The target was a glycerophosphoryl diester phosphodiesterase from Mahella: MVKVIAHRGDSVHAPENTIMAFEKAIELGADGIELDVHMCKDGYLVVHHDETVNSPDGKMLIRDMKLEELKQLDMGYGQKIPTLTEVFRLIGNMDFFINIEIKTNMITYDDIEQRLADEIRRFDMVERTLVSSFNHYSLRNLKCIEPAIAIGLLYQCGLVEPWWMALRLKARSLNPFYTNITPSLVRNCQYYGIELYPWTVDNPIIMNDMINAKVTGIITNDPAKLLDILRSVQPL

The starting binder was a nanobody (VHH) of 116 residues: EVKLVESGGGLVQPGGSLRLSCAASGSLSSFLVVGWYRQTPGKQRDLVADIILESGKYYGDSVKGRFTISRDNTKNTVYLQMNSLKPEDTAVYYCYGMERYAKEYWGQGTQVTVSS

Modelled complex:
Amino acid sequence: MVKVIAHRGDSVHAPENTIMAFEKAIELGADGIELDVHMCKDGYLVVHHDETVNSPDGKMLIRDMKLEELKQLDMGYGQKIPTLTEVFRLIGNMDFFINIEIKTNMITYDDIEQRLADEIRRFDMVERTLVSSFNHYSLRNLKCIEPAIAIGLLYQCGLVEPWWMALRLKARSLNPFYTNITPSLVRNCQYYGIELYPWTVDNPIIMNDMINAKVTGIITNDPAKLLDILRSVQPL
Amino acid sequence: EVKLVESGGGLVQPGGSLRLSCAASGSLSSFLVVGWYRQTPGKQRDLVADIILESGKYYGDSVKGRFTISRDNTKNTVYLQMNSLKPEDTAVYYCYGMERYAKEYWGQGTQVTVSS
Repeated sequence: MVKVIAHRGDSVHAPENTIMAFEKAIELGADGIELDVHMCKDGYLVVHHDETVNSPDGKMLIRDMKLEELKQLDMGYGQKIPTLTEVFRLIGNMDFFINIEIKTNMITYDDIEQRLADEIRRFDMVERTLVSSFNHYSLRNLKCIEPAIAIGLLYQCGLVEPWWMALRLKARSLNPFYTNITPSLVRNCQYYGIELYPWTVDNPIIMNDMINAKVTGIITNDPAKLLDILRSVQPL
Repeated sequence: EVKLVESGGGLVQPGGSLRLSCAASGSLSSFLVVGWYRQTPGKQRDLVADIILESGKYYGDSVKGRFTISRDNTKNTVYLQMNSLKPEDTAVYYCYGMERYAKEYWGQGTQVTVSS
């Protein structure tokens, strides 16, 4: 059963990376959400794609802003930048998956891996969380801090035999850009028990291609569309 | 349930040798990765050495050339031969195994103390 993972929440129908987008993904019956994490000036883990925000004073780095300043910004429809804590409270005890992307490929944050591990443990989220990044060094550091936290390797380039790196880093998954899904990749990942989460798949033709390839889950901006497609091709 | 049990730790003088053994209660052949980590008080666990898919051996920089990892699937045992031991090698050594789907197993640890 291919999993439906809502990219930054139900981002077609709500502002991305907001509580509203995550609530809509839950209501639709998505299997999980994906979201992006940075760390603000006073050390809170905040949910936003880019390392900058548009403030009344111009474009500002999240790293240079306090949480209270970030909370003044409107992300659309009165939505505010969430903290990771707020997202974990929304999920509560639900059987609901969360893929947390650490955004350390453009900006470095002192101790973000430790803070993230602490937050995941504090909310008993270890078993429902996958942490992903394009910066695989952040993932290696996280596994050293808390081996029980699952990691997923994000990549876009064509990698030779990427399952070797997944095994080397003790990763649960490879999270490739969808054009990297080949029969060889699927076959080897299935053999070694490595999960596959291609991103970002919004085109229905490509959704069907990923379903037919039997990937583990699909990361999409339009979970409603993917759910409709799965109902049409997967018997109950 | 597979259990990993370490043995062979102890007290040794600098320059000495020890061989650690890790016995698996089930089949060792089901592990895609086997290895050894070590931990000193107040620090995180460090990878000492591992074997990926029977042949991909890796060693931490501080132990290269001094330590040798091996596995014997017929005895369900992983070995760590530690030569030219230094006080910095003093730690609790943990056996590690990973099956398909990143299912991980840890031993209870064995103390290695390198001291004159």

The site on the target combined a hydrophobic patch (Trp164, Leu167, Tyr192), positively charged side chains (Lys143, Arg168, Lys170, Arg172) and accessible backbone around Pro147 and from Gln190 to Gly193. The nanobody's CDR1 and CDR2 loops covered the patch, with its Asp50 forming salt bridges to target Arg168 and Lys170, while CDR3 ran along the backbone near Gly193.

All structures and changes in binding described here were computed, not measured. Each variant was compared with the reference, the best design up to that point. Residues are numbered sequentially along each chain, not by an antibody scheme.

## Variant 1: Tyr101Asn

Tyr101Asn, in CDR3, scored below the reference. The tyrosine had rested against target Gly193, and their backbones had shared a hydrogen bond. Asparagine could in principle keep that bond, but the variant had no reliable pose, suggesting that the ring helped seat the loop.

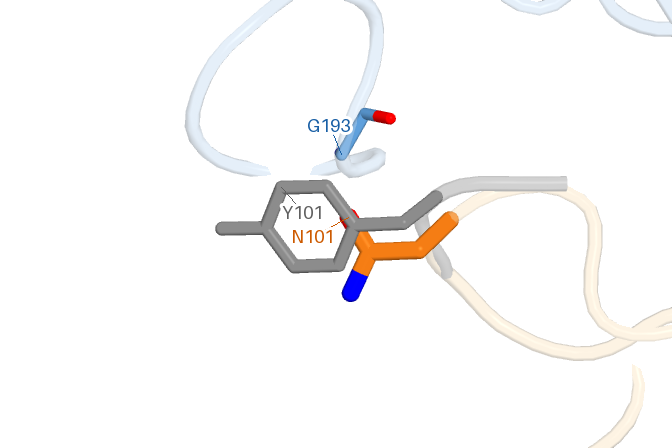
Tyr101Asn beside target Gly193, with the old side chain in gray, the new one in orange and the target in blue. Here and below, any dashes link polar atoms that lie close in one sampled model; the text counts only contacts that most of the models share.

## Variant 2: Ala102Gly

Ala102Gly, one step along CDR3, scored far below the reference. The alanine had only grazed target Lys170, Ala171, Arg172 and Gly193, yet with glycine the nanobody could not be placed confidently. Glycine frees the backbone, so the loop may have lost its shape.

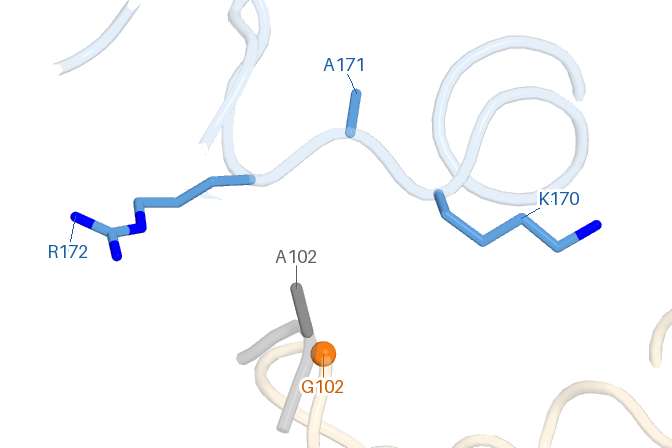
Ala102Gly near target Lys170, Ala171 and Arg172.

## Variant 3: Ala102Pro

Ala102Pro also fell far below the reference. The alanine's light contacts gave way to an uncertain pose. Proline restricts the backbone and removes its amide hydrogen, so with both loosening and stiffening disfavored, alanine probably supported a particular loop conformation.

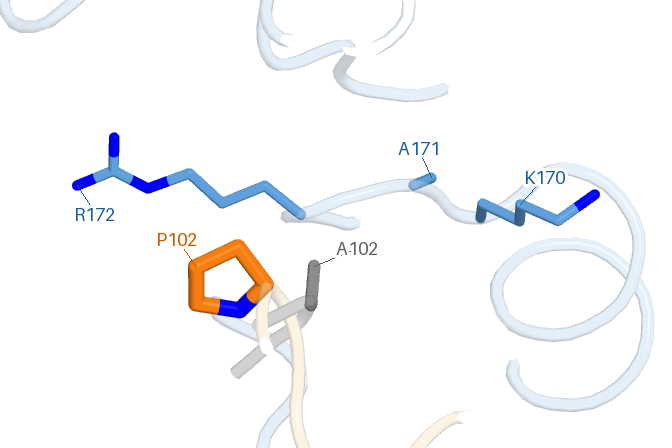
Ala102Pro near target Lys170, Ala171 and Arg172.

## Variant 4: Arg100Asn

With Arg100Asn in CDR3, the design scored below the reference. The arginine had hydrogen-bonded to the backbone of target Gln190 and Tyr191 and leaned on Tyr192. No dependable pose emerged for the variant, perhaps because asparagine was too short to reach those groups.

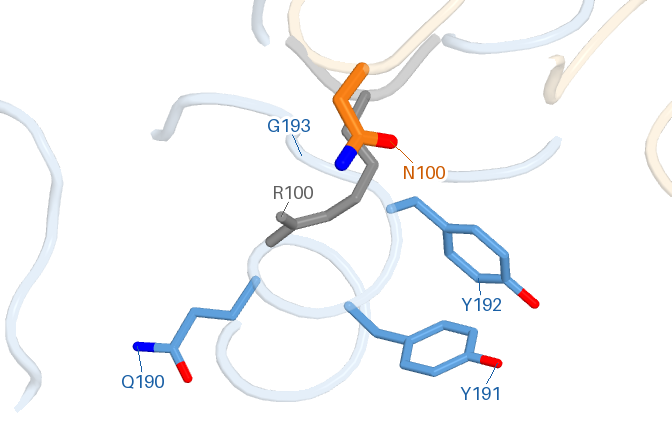
Arg100Asn with target Gln190, Tyr191, Tyr192 and Gly193.

## Variant 5: Met98Gln

The CDR3 swap Met98Gln scored about level with the reference and was not kept. Methionine had packed against target Leu167 and Lys170, which the more polar glutamine only brushed. Elsewhere, binder Glu104 gained a salt bridge to target Lys170, and binder Gln44 lost contact with target Cys144. These changes may have offset one another.

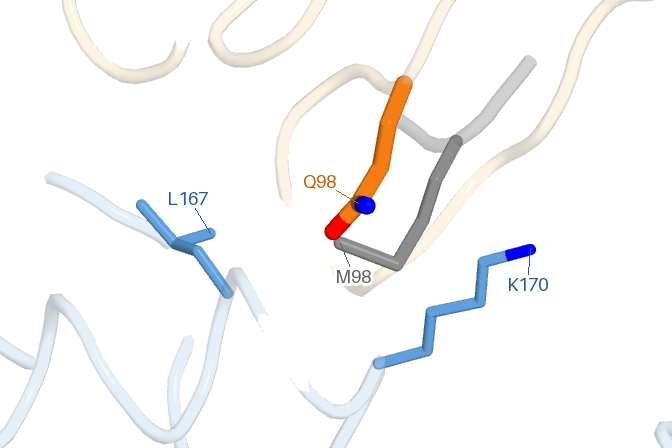
Met98Gln beside target Leu167 and Lys170.

## Variant 6: Ile52Asp

Ile52Asp, in CDR2, landed far below the reference. Isoleucine had nestled against target Trp164, Leu167 and Arg168, whereas the aspartate variant had no convincing placement. Despite the nearby arginine, burying a charge against this largely hydrophobic surface was probably too costly.

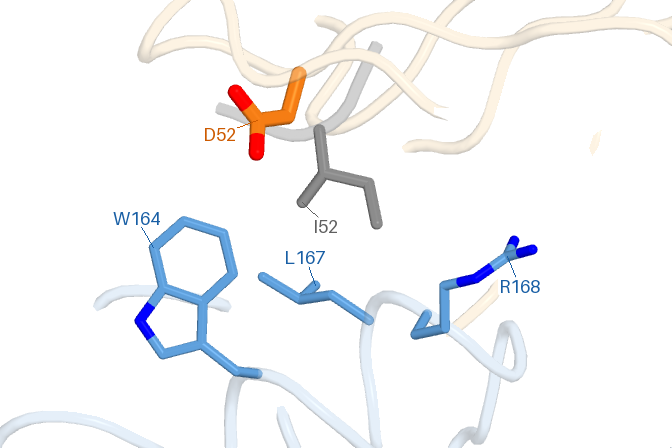
Ile52Asp, laid onto the reference pose, with target Trp164, Leu167 and Arg168.

## Variant 7: Glu104Asn

Glu104Asn, in CDR3, scored above the reference and took its place. Glutamate's salt bridge to target Lys143 was exchanged for a hydrogen bond from asparagine to the backbone of target Pro147. Binder Arg100 also gained contact with target Gly193, while binder Leu53 parted from target Leu167. A short amide bonded to backbone may have positioned the loop better than a pairing of long, flexible side chains.

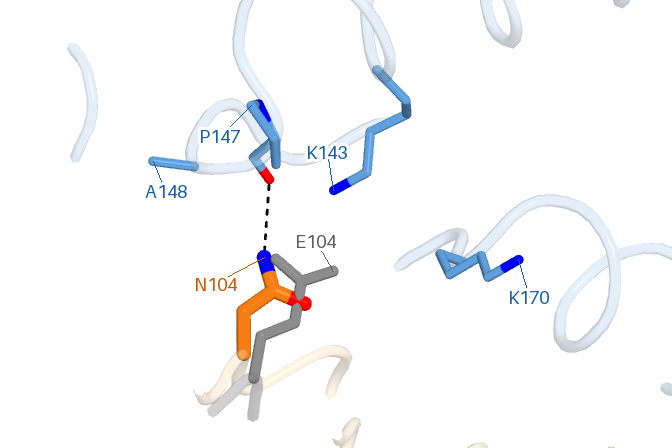
Glu104Asn among target Lys143, Pro147, Ala148 and Lys170.

## Variant 8: Tyr101Arg

Tyr101Arg scored below the new reference. Arginine preserved the backbone hydrogen bond with target Gly193 and added a backbone-mediated one to Arg172, but lost the tyrosine's packing against target Gly193 and Glu195. As with asparagine at this position, the likely cost was the missing aromatic surface.

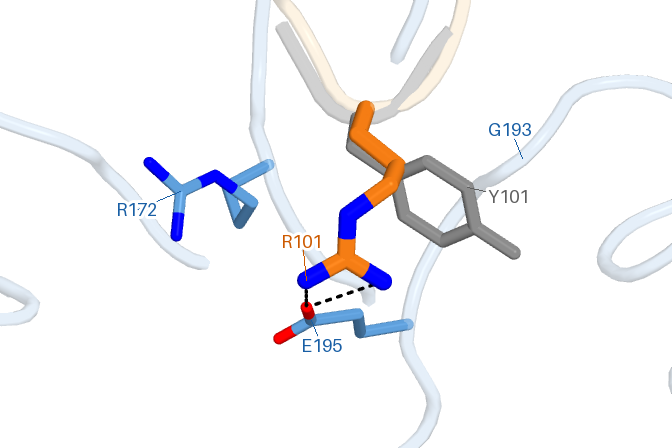
Tyr101Arg with target Arg172, Gly193 and Glu195.

## Variant 9: Ile52Val

Ile52Val came out above the reference and was carried forward with Asn104. Valine, one carbon smaller, still touched target Trp164, Leu167 and Arg168, and binder Leu53 regained its contact with Leu167. Trimming the side chain while keeping it hydrophobic may have let CDR2 settle more closely.

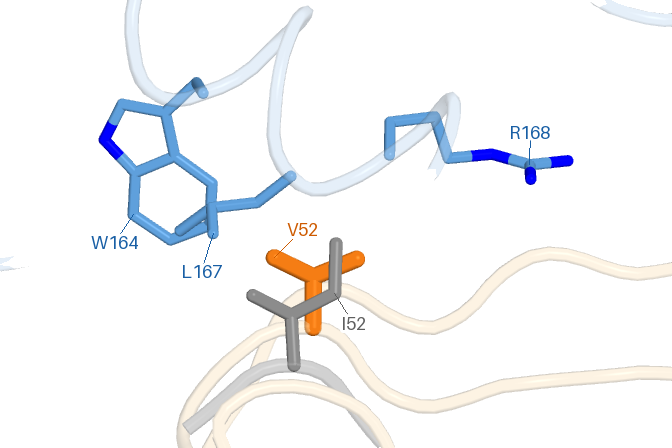
Ile52Val against target Trp164, Leu167 and Arg168.

## Variant 10: Val52Glu

Val52Glu dropped the design far below the reference. Valine had fitted against target Trp164, Leu167 and Arg168, but glutamate left the pose unresolved. The longer acid repeated aspartate's result, pointing to negative charge on the patch, more than reach, as the problem.

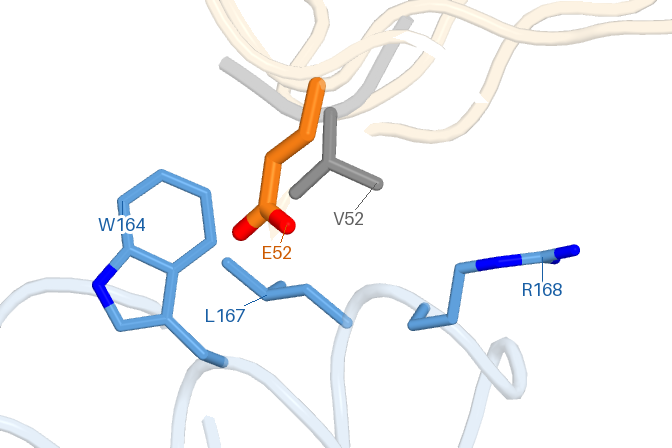
Val52Glu, laid onto the reference pose, with target Trp164, Leu167 and Arg168.

## Variant 11: Leu32Asn

In CDR1, Leu32Asn scored above the reference and joined Val52 and Asn104. Leucine had packed against target Leu167 and Tyr192. Asparagine kept the Leu167 contact and hydrogen-bonded to the Tyr192 backbone, although binder Arg100 stopped packing against that tyrosine. A neutral polar group seemed to suit this part of the patch because it found a backbone partner.

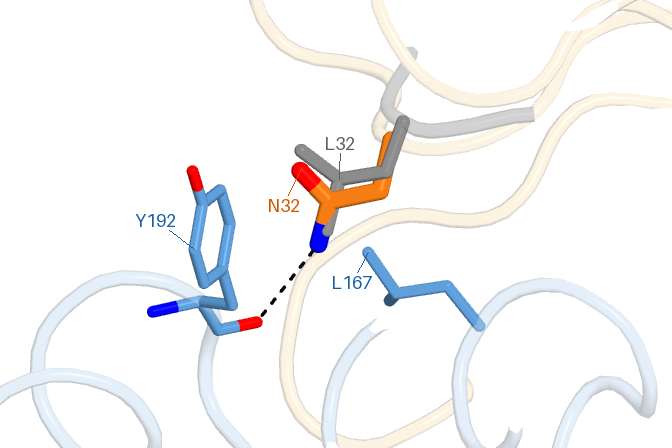
Leu32Asn beside target Leu167 and Tyr192.

## Variant 12: Asn104Pro

Asn104Pro scored far below the reference. Proline has no side-chain donor to replace asparagine's hydrogen bond to the backbone of target Pro147, and the complex could not be modelled with confidence. Its ring may also have distorted CDR3.

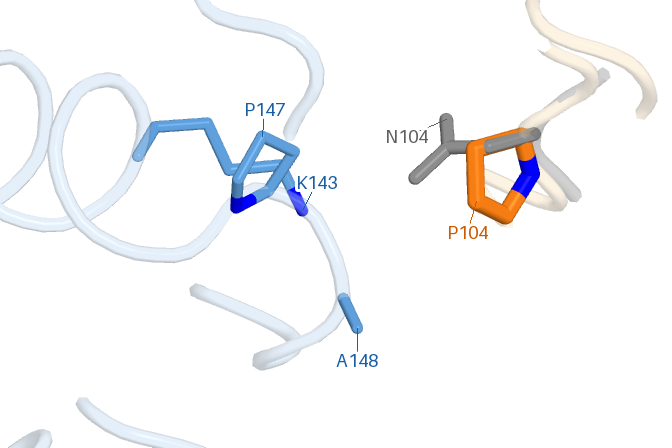
Asn104Pro near target Lys143, Pro147 and Ala148.

## Variant 13: Tyr58Phe

Tyr58Phe, in CDR2, scored on a par with the reference, so tyrosine stayed. Either ring lay against target Arg168, suggesting that the hydroxyl contributed little.

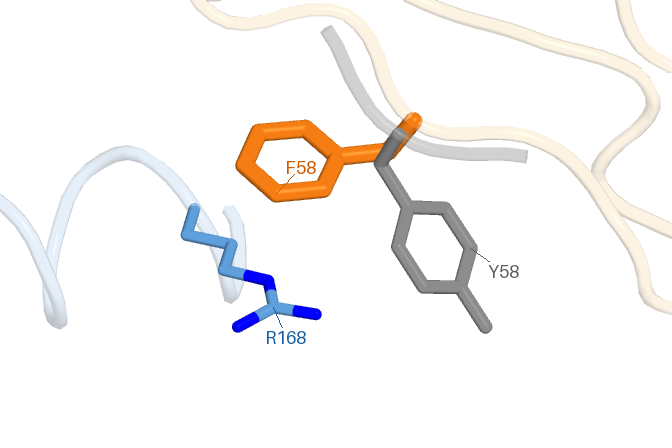
Tyr58Phe against target Arg168.

## Variant 14: Tyr96Phe

At the base of CDR3, Tyr96Phe scored below the reference. Both rings packed against target Lys170, so the contacts did not explain the difference. Removing a hydroxyl, tolerated at binder position 58, carried a cost here.

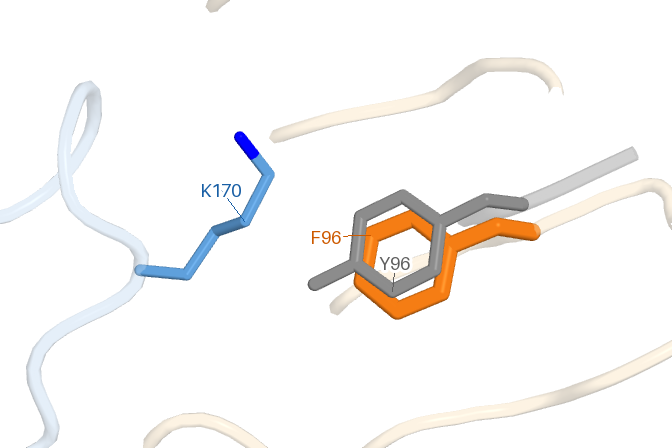
Tyr96Phe against target Lys170.

## Variant 15: Gly56Trp

Gly56Trp, in CDR2, scored about even with the reference and was set aside. Tryptophan retained glycine's backbone hydrogen bond to target Arg168 and added packing against Trp164 and Arg168. Binder Val52 lost its own contact with target Trp164, so the large ring may have merely redistributed the packing.

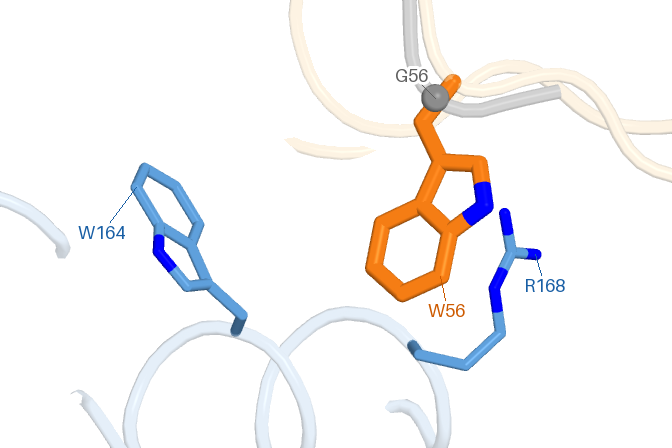
Gly56Trp with target Trp164 and Arg168.

## Variant 16: Gly56Asp + Glu99Gly

Gly56Asp + Glu99Gly, in CDR2 and CDR3 respectively, scored above the reference, and both swaps were kept. Asp56 held the backbone hydrogen bond to target Arg168 and added a salt bridge to it, while binder Val52 again lost contact with target Trp164. Binder position 99 made no lasting target contact before or after. The salt bridge was a plausible contributor, but Gly99 could have altered CDR3's shape or electrostatics, and neither swap was tried alone.

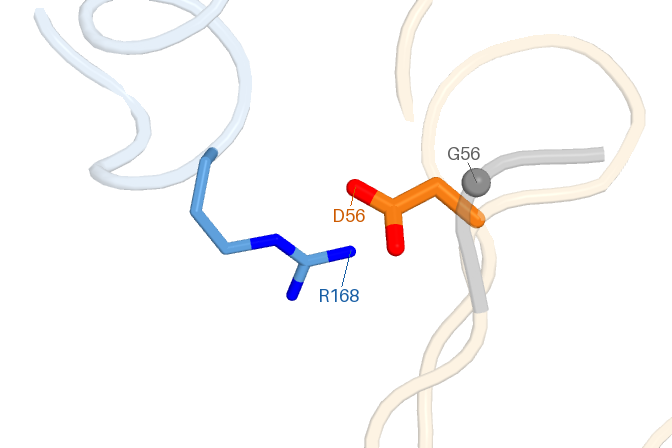
Gly56Asp beside target Arg168.

## The resulting design

The best design was variant 16, carrying Leu32Asn + Ile52Val + Gly56Asp + Glu99Gly + Glu104Asn. It scored far above the starting nanobody, and its interface was predicted with confidence.

Its sequence was: EVKLVESGGGLVQPGGSLRLSCAASGSLSSFNVVGWYRQTPGKQRDLVADIVLESDKYYGDSVKGRFTISRDNTKNTVYLQMNSLKPEDTAVYYCYGMGRYAKNYWGQGTQVTVSS

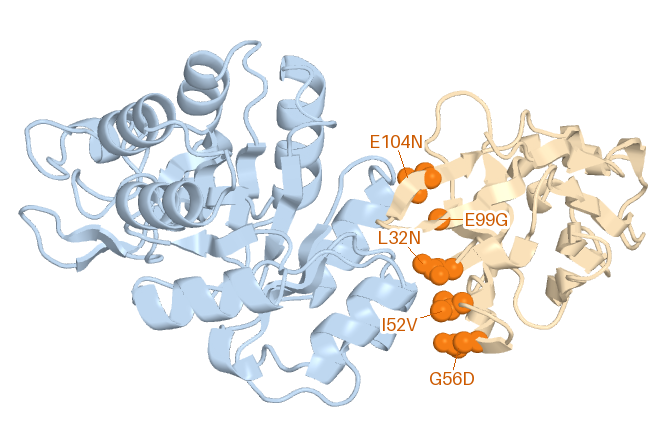
The whole final complex, with the target in pale blue, the binder in pale orange and the side chains that differ from the start as orange spheres.

## What this target wants from a binder

At the target's hydrophobic patch, the predictions favored a compact nonpolar side chain at binder position 52, next to Leu53. Acids fitted at binder positions 50 and 56, where both paired with target Arg168 and Asp50 also with Lys170. Asp50 was never varied, however, and Asp56 was favored only in combination with Gly99.

The predictions also favored hydrogen bonds to the target's backbone, made by short amides at binder positions 32 and 104 and a long arginine at 100. Tyrosine was preferred at binder positions 96 and 101, and alanine at 102. Binder Trp106, left untested, packed against target Pro147, while binder positions 58 and 98 each tolerated a replacement of similar size.

The swaps to avoid, by these predictions, were above all an acid at binder position 52, glycine or proline at 102, and proline at 104. Shortening Arg100, or giving up the ring of Tyr101 or the hydroxyl of Tyr96, was also disfavored.